Side-chain substitutions in a minibinder against the protease Prp

A methionine, with its long, flexible, sulfur-bearing side chain, lies among the mostly helical residues of the site studied here. The target is the ribosomal processing cysteine protease Prp from Eubacteriales, possibly a single domain of it, and the binder is a 94-residue miniprotein. All structures and binding outcomes here are computed predictions, and none is a measurement.

Target sequence: MRNSRRTVPEIRGIRAVIEKRGETYLGFQTNGHAYFAPSGQDIVCAAVSMISIQTVNAIEALTTSAVTAEVKDGCLTCRLQTDSPEAQLLFKSYELGLNMILQEYGAQYIQIEYREV

Starting binder sequence: SEKKETQKELKKIQKALIFDFAAFAFEKIEEAKKNGNSDPEEPEVILQNYVDSKIKEIDNLPNDDPELKLLLKLRKAQLYFVIDFFLFLFKYSQ

Predicted complex (target, then binder):
Amino acid sequence: MRNSRRTVPEIRGIRAVIEKRGETYLGFQTNGHAYFAPSGQDIVCAAVSMISIQTVNAIEALTTSAVTAEVKDGCLTCRLQTDSPEAQLLFKSYELGLNMILQEYGAQYIQIEYREV
Amino acid sequence: SEKKETQKELKKIQKALIFDFAAFAFEKIEEAKKNGNSDPEEPEVILQNYVDSKIKEIDNLPNDDPELKLLLKLRKAQLYFVIDFFLFLFKYSQ
Repeated sequence: MRNSRRTVPEIRGIRAVIEKRGETYLGFQTNGHAYFAPSGQDIVCAAVSMISIQTVNAIEALTTSAVTAEVKDGCLTCRLQTDSPEAQLLFKSYELGLNMILQEYGAQYIQIEYREV
Repeated sequence: SEKKETQKELKKIQKALIFDFAAFAFEKIEEAKKNGNSDPEEPEVILQNYVDSKIKEIDNLPNDDPELKLLLKLRKAQLYFVIDFFLFLFKYSQ
């Protein structure tokens, strides 16, 4: 049991994990997808959801690459199955969009992490 | 150069899709909840007009560079998607 009434800090914002091998993008995971606070004030969640969903759709529609995407427990996971230079460009556009959101709203609303895979 | 101007316009549209769309969507969803209105027709028309205007702008941009061609296609796809995404958010918020 916890050894006091102190609570462990809870991350309430969006956590976006970009998966890479070296400089090659391989996918991403974002929590909080399709989540809207009862107050309807989670503008950051909507922005992240828009760019995340559209990145998956765009890779499938506009490139020769195959991706898999899954939404589970409010987390969208995208994994690249076959690579292309075009898919890499679209992942870069995704990363830029996340950084624009981070720059505007700050780390309390969104954190961008990188994972070597 | 024309390439740099196209890149500048594409970034401007990306910023609008990220920030202006989200603010618009939440404003309209909150208005609907407050007024008990479940009909998204008016905000949908506003978005449709915005999308049509931006598609025309994109169609007039230079696109000889392969990367720019892909980014122009991405922006058009995002513009068409934003209407569907708004309707999803509106329905889900009810």

The binder meets the target mainly through its first and third helices. Each step makes one substitution in the running best and is judged against it.

Step 1. The first substitution is phenylalanine 19 to isoleucine, in the first helix, where the ring rests against the target's Met100, Ile101, Glu104 and Tyr105. The mutant looks like an improvement in predicted binding and becomes the running best. Ile19 keeps only Ile101 and Glu104, and the binder's Lys11 and Ile18 leave Met100, but its Arg75 gains a hydrogen bond to the target's Ser93 and its Phe88 reaches the target's Phe36. The smaller side chain may let the helices seat more favorably.

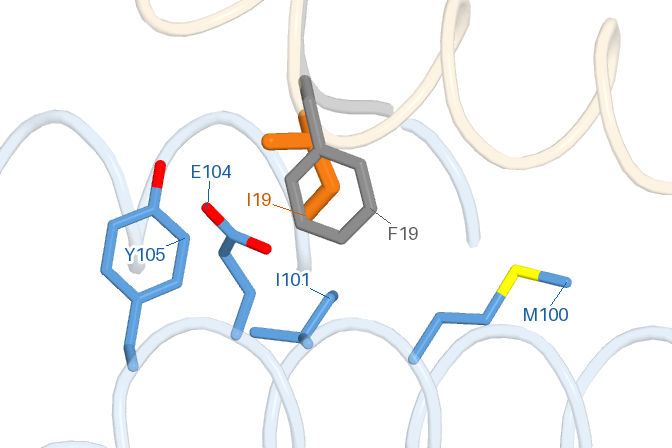
Phenylalanine 19 to isoleucine, with the old side chain in gray, the new one in orange and the target's Met100, Ile101, Glu104 and Tyr105 in blue. Here and below, any dashes link polar atoms that lie close in one sampled model; the text counts only contacts that most of the models share.

Step 2. Leucine 74, which touches the target's Leu90 from the third helix, goes to phenylalanine. The change is predicted to be affinity-neutral and is not kept. The ring also reaches the target's Gln54, Ala58 and Ser93, but the binder's Leu70 loses Leu90 and its Lys73 loses Leu62, so the added bulk seems to cost what it earns.

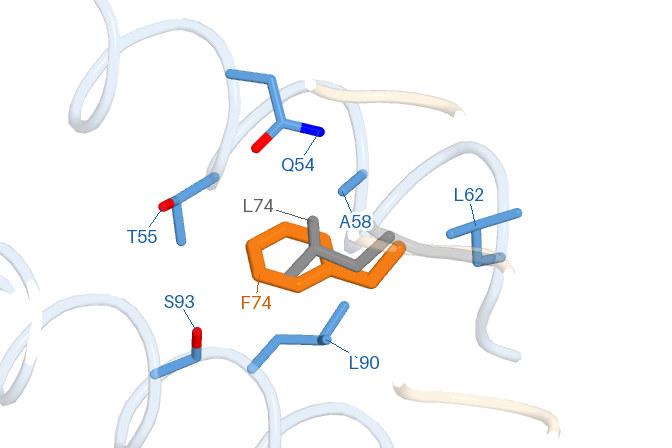
Leucine 74 to phenylalanine, with the target's Gln54, Ala58, Leu90 and Ser93.

Step 3. Leucine 70 to arginine replaces a third-helix residue nestled among the target's Leu62, Glu86, Leu89 and Leu90. In silico, this is a severe downgrade. No reliable bound arrangement emerges, plausibly because a charged group is costly to bury among leucines, even with a glutamate nearby.

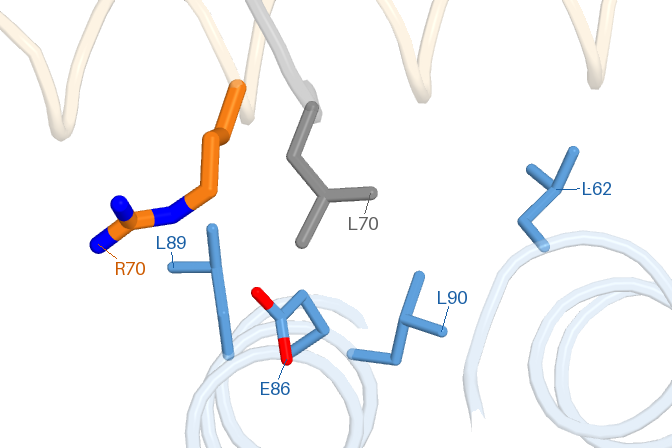
Leucine 70 to arginine, with the target's Leu62, Glu86, Leu89 and Leu90.

Step 4. Glutamine 7, early in the first helix and without lasting target contact, goes to aspartate. The mutant looks like a large setback in predicted binding, and it cannot be placed on the target with confidence. Contacts do not explain this, although aspartate's poor helix propensity could contribute.

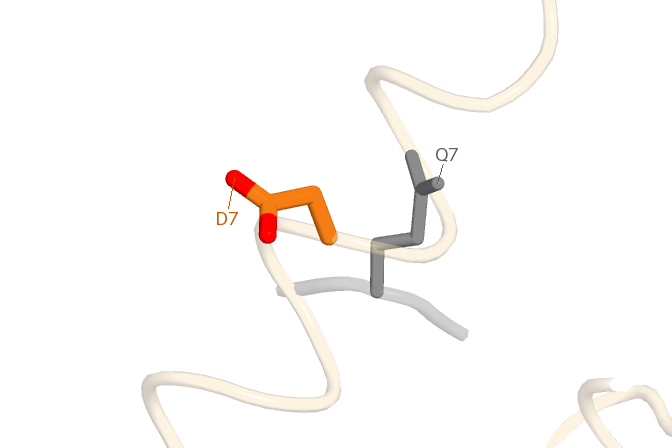
Glutamine 7 to aspartate, laid onto the earlier design's pose, with no target residue close enough to draw.

Step 5. Phenylalanine 85 to valine alters a third-helix residue lying against the target's Ser49 and Met50. The variant is predicted to reduce affinity sharply. Val85 only grazes Met50, and the packing rearranges: the binder's Leu17 and Phe21 move onto that methionine, its Phe81 leaves it, and its Leu70 loses the target's Leu90. Valine is probably too short to stand in for the ring.

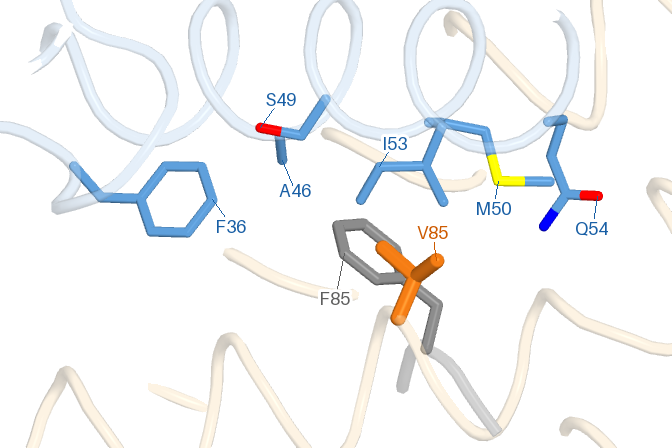
Phenylalanine 85 to valine, with the target's Ser49, Met50 and surrounding residues.

Step 6. Phenylalanine 81, a turn earlier and covering the target's Met50, Ile53 and Gln54, goes to lysine. The calculation shows a major downgrade and yields no dependable complex. A flexible, charged side chain is presumably a poor cover for this largely nonpolar patch.

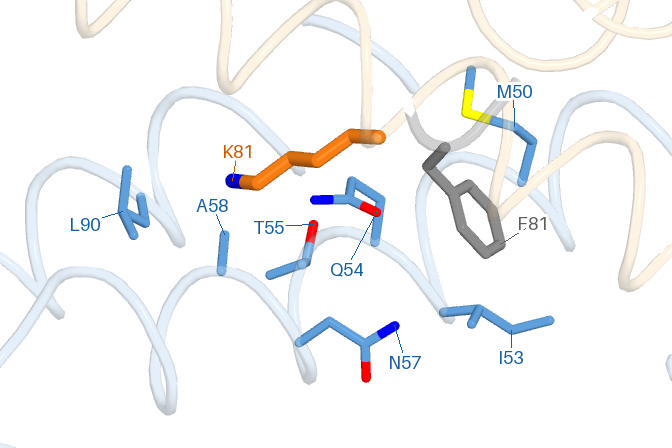
Phenylalanine 81 to lysine, laid onto the earlier design's pose, with the target's Met50, Ile53 and Gln54.

Step 7. Glutamine 78 to alanine trims a third-helix side chain that leans on the target's Gln54. Predicted binding looks far poorer, and the position of the binder becomes uncertain. A methyl group may leave a gap where the two glutamines meet.

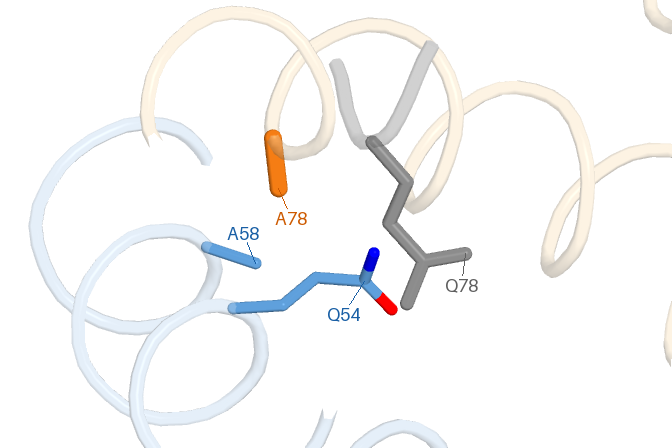
Glutamine 78 to alanine, with the target's Gln54 and Ala58.

Step 8. Phenylalanine 85, the partner of the target's Ser49 and Met50, now goes to leucine. The change is predicted to reduce affinity, though less than valine does. Leu85 holds Met50, which the binder's Gln78 also reaches, but gives up Ser49. A longer aliphatic side chain apparently replaces part of the ring's surface.

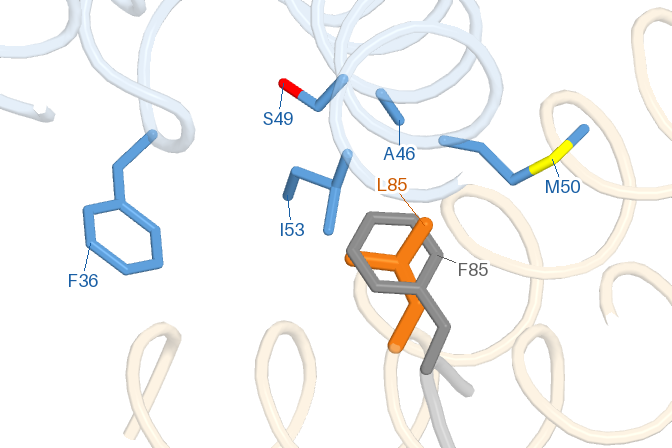
Phenylalanine 85 to leucine, with the target's Ala46, Ser49, Met50 and Ile53.

Step 9. Phenylalanine 85 to serine puts a hydroxyl in place of the same ring over the target's Ser49 and Met50. The computed result is a steep downgrade. Ser85 hydrogen-bonds to the target's Gln54, and the packing shifts much as with valine, with the binder's Phe81 losing Ile53 as well as Met50. Together, these variants suggest that the position needs nonpolar bulk, which a hydrogen bond does not replace.

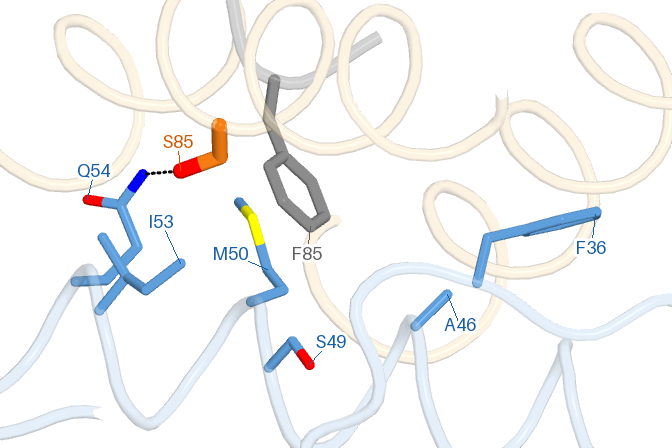
Phenylalanine 85 to serine, with the target's Ser49, Met50, Ile53 and Gln54.

Step 10. Glutamate 67, which touches the target's Leu89 from the start of the third helix, goes to phenylalanine. In the prediction, the mutant looks much weaker. The ring spreads over the target's Pro85, Glu86 and Leu89, while the binder's distant Phe88 loses Phe36. These contacts hardly account for so large a decline.

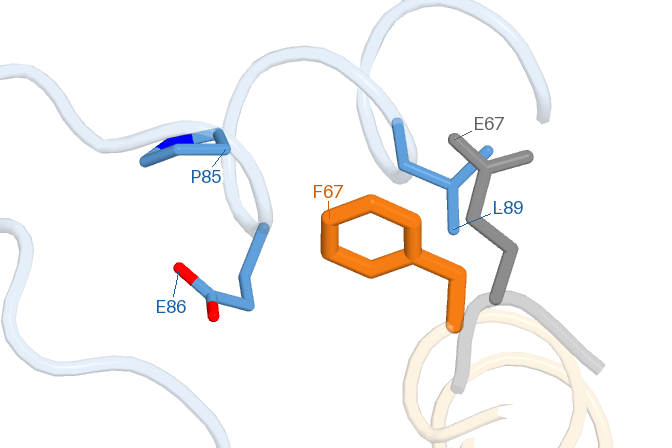
Glutamate 67 to phenylalanine, with the target's Pro85, Glu86 and Leu89.

Step 11. Glutamine 14 to asparagine shortens a first-helix side chain that hydrogen-bonds to the backbone of the target's Ser93 and rests on Met100. The variant is predicted to lower affinity greatly, and no trustworthy binding mode is found. With one methylene fewer, the amide may fall short of a bond on which this version of the binder relies.

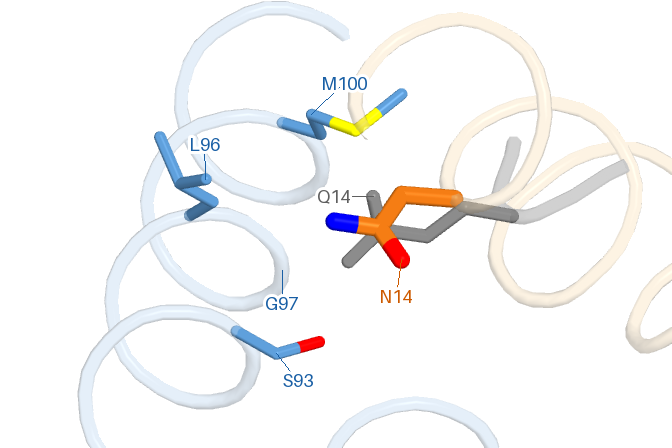
Glutamine 14 to asparagine, with the target's Ser93, Leu96, Gly97 and Met100.

Step 12. Alanine 22, facing the target's Ile43 and Ala47 from the first helix, goes to proline. In silico, this is a large upgrade, and it becomes the running best. Pro22 itself touches only Ala47. Elsewhere, the binder's Leu17 and Gln78 gain the target's Met50 and its Phe86 gains Ala46, while its Phe88 releases Phe36. Proline usually disrupts a helix, but here a bend may bring the binder closer around Met50.

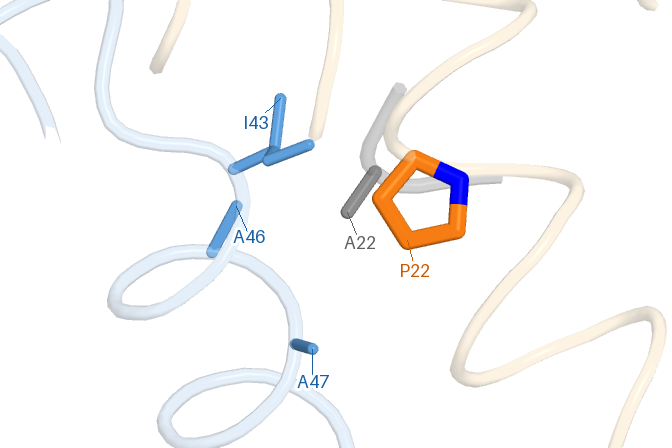
Alanine 22 to proline, with the target's Ile43, Ala46 and Ala47.

Step 13. Glutamine 14 to asparagine is repeated with Pro22 in place, where the glutamine hydrogen-bonds to the backbone and side chain of the target's Ser93 and touches Leu96 and Met100. Predicted binding looks essentially unchanged, and the glutamine stays. Asn14 loses the hydrogen bonds and merely brushes Met100, which the binder's Ile18 and Ile19 now reach, while its Phe90 leaves the target's Gln41. The improved interface may absorb a loss that the earlier one could not.

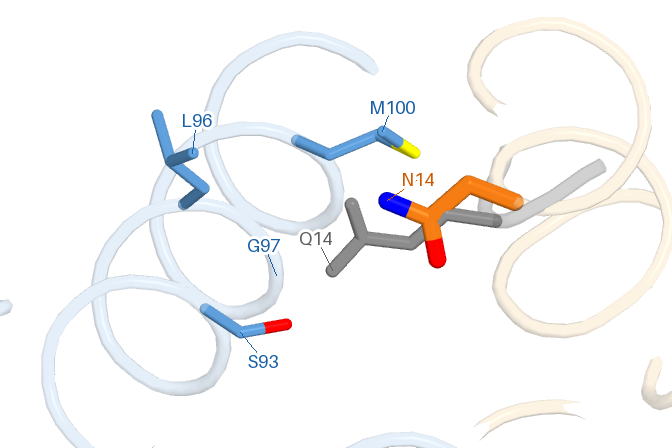
Glutamine 14 to asparagine in the Pro22 design, with the target's Ser93, Leu96 and Met100.

Step 14. Leucine 70 to arginine is also repeated, the leucine still lying among the target's Leu62, Glu86, Leu89 and Leu90. The change is predicted to reduce affinity heavily, again without a credible complex. The apparent cost of burying a charge here thus persists in both backgrounds.

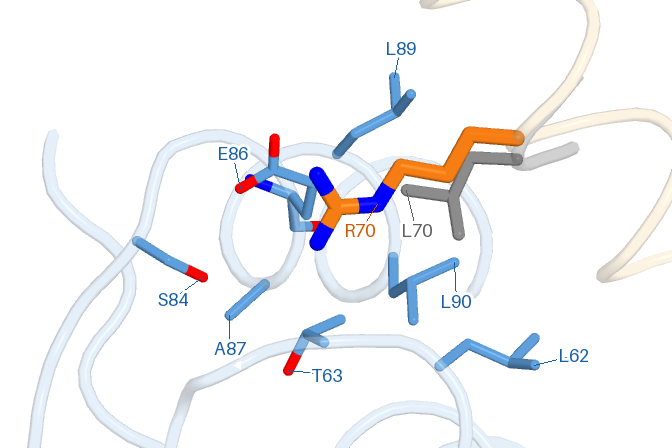
Leucine 70 to arginine, laid onto the earlier design's pose, with the target's Leu62, Glu86, Leu89 and Leu90.

Step 15. Phenylalanine 90, late in the third helix and against the target's Gln41, Ile43 and Ala46, goes to tyrosine. The calculation marks a downgrade. Tyr90 keeps no consistent contact, and although the binder's Phe26 and Phe85 reach Ala46, its Gln78 and Phe86 lose Met50 and its Phe85 loses Ile53. The added hydroxyl probably fits this patch poorly and displaces the ring.

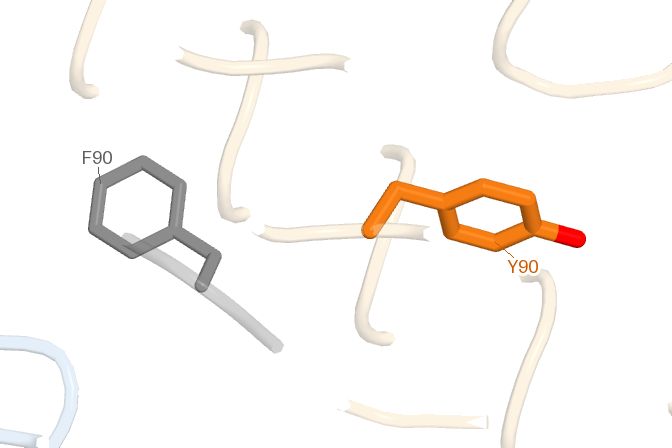
Phenylalanine 90 to tyrosine, with the old binder laid onto the new pose and no target residue close enough to draw.

Step 16. Leucine 72 to isoleucine alters a third-helix position with no persistent target contact. The mutant looks equivalent in predicted binding and is not adopted. Ile72 likewise stays clear of the target, so exchanging these similar side chains seems to matter little.

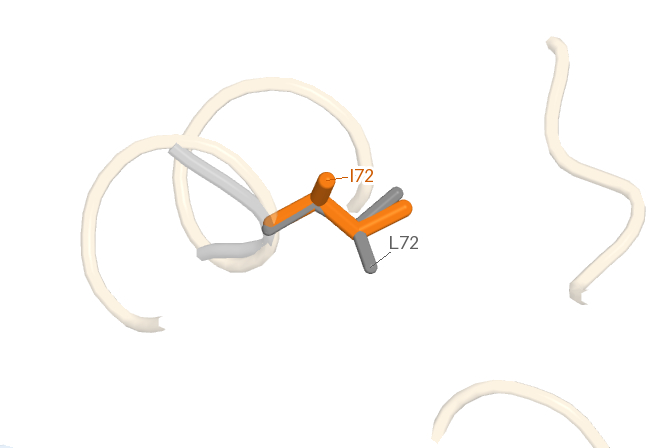
Leucine 72 to isoleucine, with no target residue close enough to draw.

Step 17. Glutamine 14, bonded to the target's Ser93 and touching Leu96 and Met100, goes to lysine. The variant is predicted to weaken affinity markedly. Lys14 retains the hydrogen bonds and Met100 but loses Leu96, and the third helix sheds the same Met50 and Ile53 contacts as in step 15, despite some gains by the binder's Ile19 and Phe26. Since asparagine is tolerated here without those bonds, the likelier problem is lysine's charge or length.

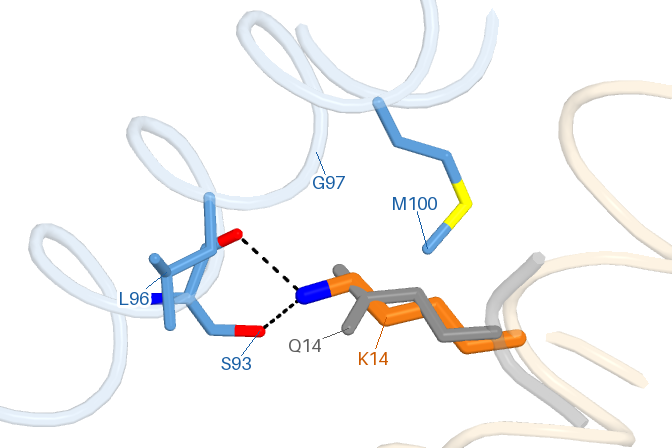
Glutamine 14 to lysine, with the target's Ser93, Leu96, Gly97 and Met100.

The best design overall is that of step 12, carrying phenylalanine 19 to isoleucine and alanine 22 to proline. Its interface is modelled with confidence, and its predicted binding is far better than that of the starting design.

Final binder sequence: SEKKETQKELKKIQKALIIDFPAFAFEKIEEAKKNGNSDPEEPEVILQNYVDSKIKEIDNLPNDDPELKLLLKLRKAQLYFVIDFFLFLFKYSQ

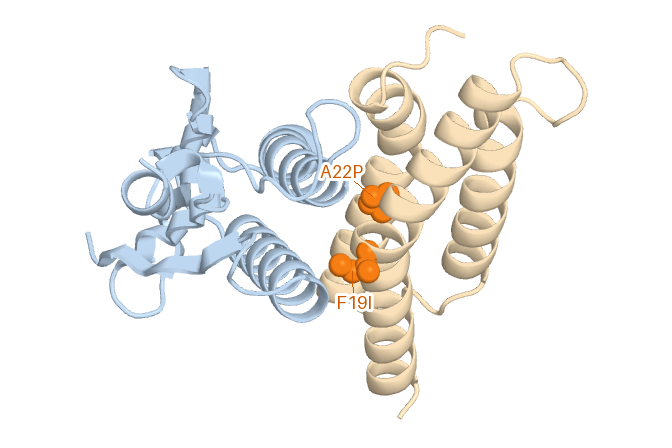
The final complex, with the target in pale blue, the binder in pale orange and the substituted Ile19 and Pro22 as orange spheres.

The predictions favor a binder that encloses the target's Met50 and its neighbors, with phenylalanine at binder positions 81 and 85 and glutamine at 78. On either side, they favor Leu70 against the target's leucine cluster and Phe90 against its Ile43 and Ala46. In the first helix, they prefer isoleucine at 19, beside the target's Ile101, and proline at 22, over its Ala47. A neutral amide suits position 14 near the target's Ser93, with glutamine the safer choice across backgrounds.

The predictions disfavor positive charge at binder positions 14, 70 and 81, smaller side chains at 78 and 85, and a hydroxyl on the ring at 90. Aspartate at 7 and phenylalanine at 67 also fare badly, for less evident reasons. Overall, they favor a close, largely nonpolar fit across both helices over extra contacts at any single residue.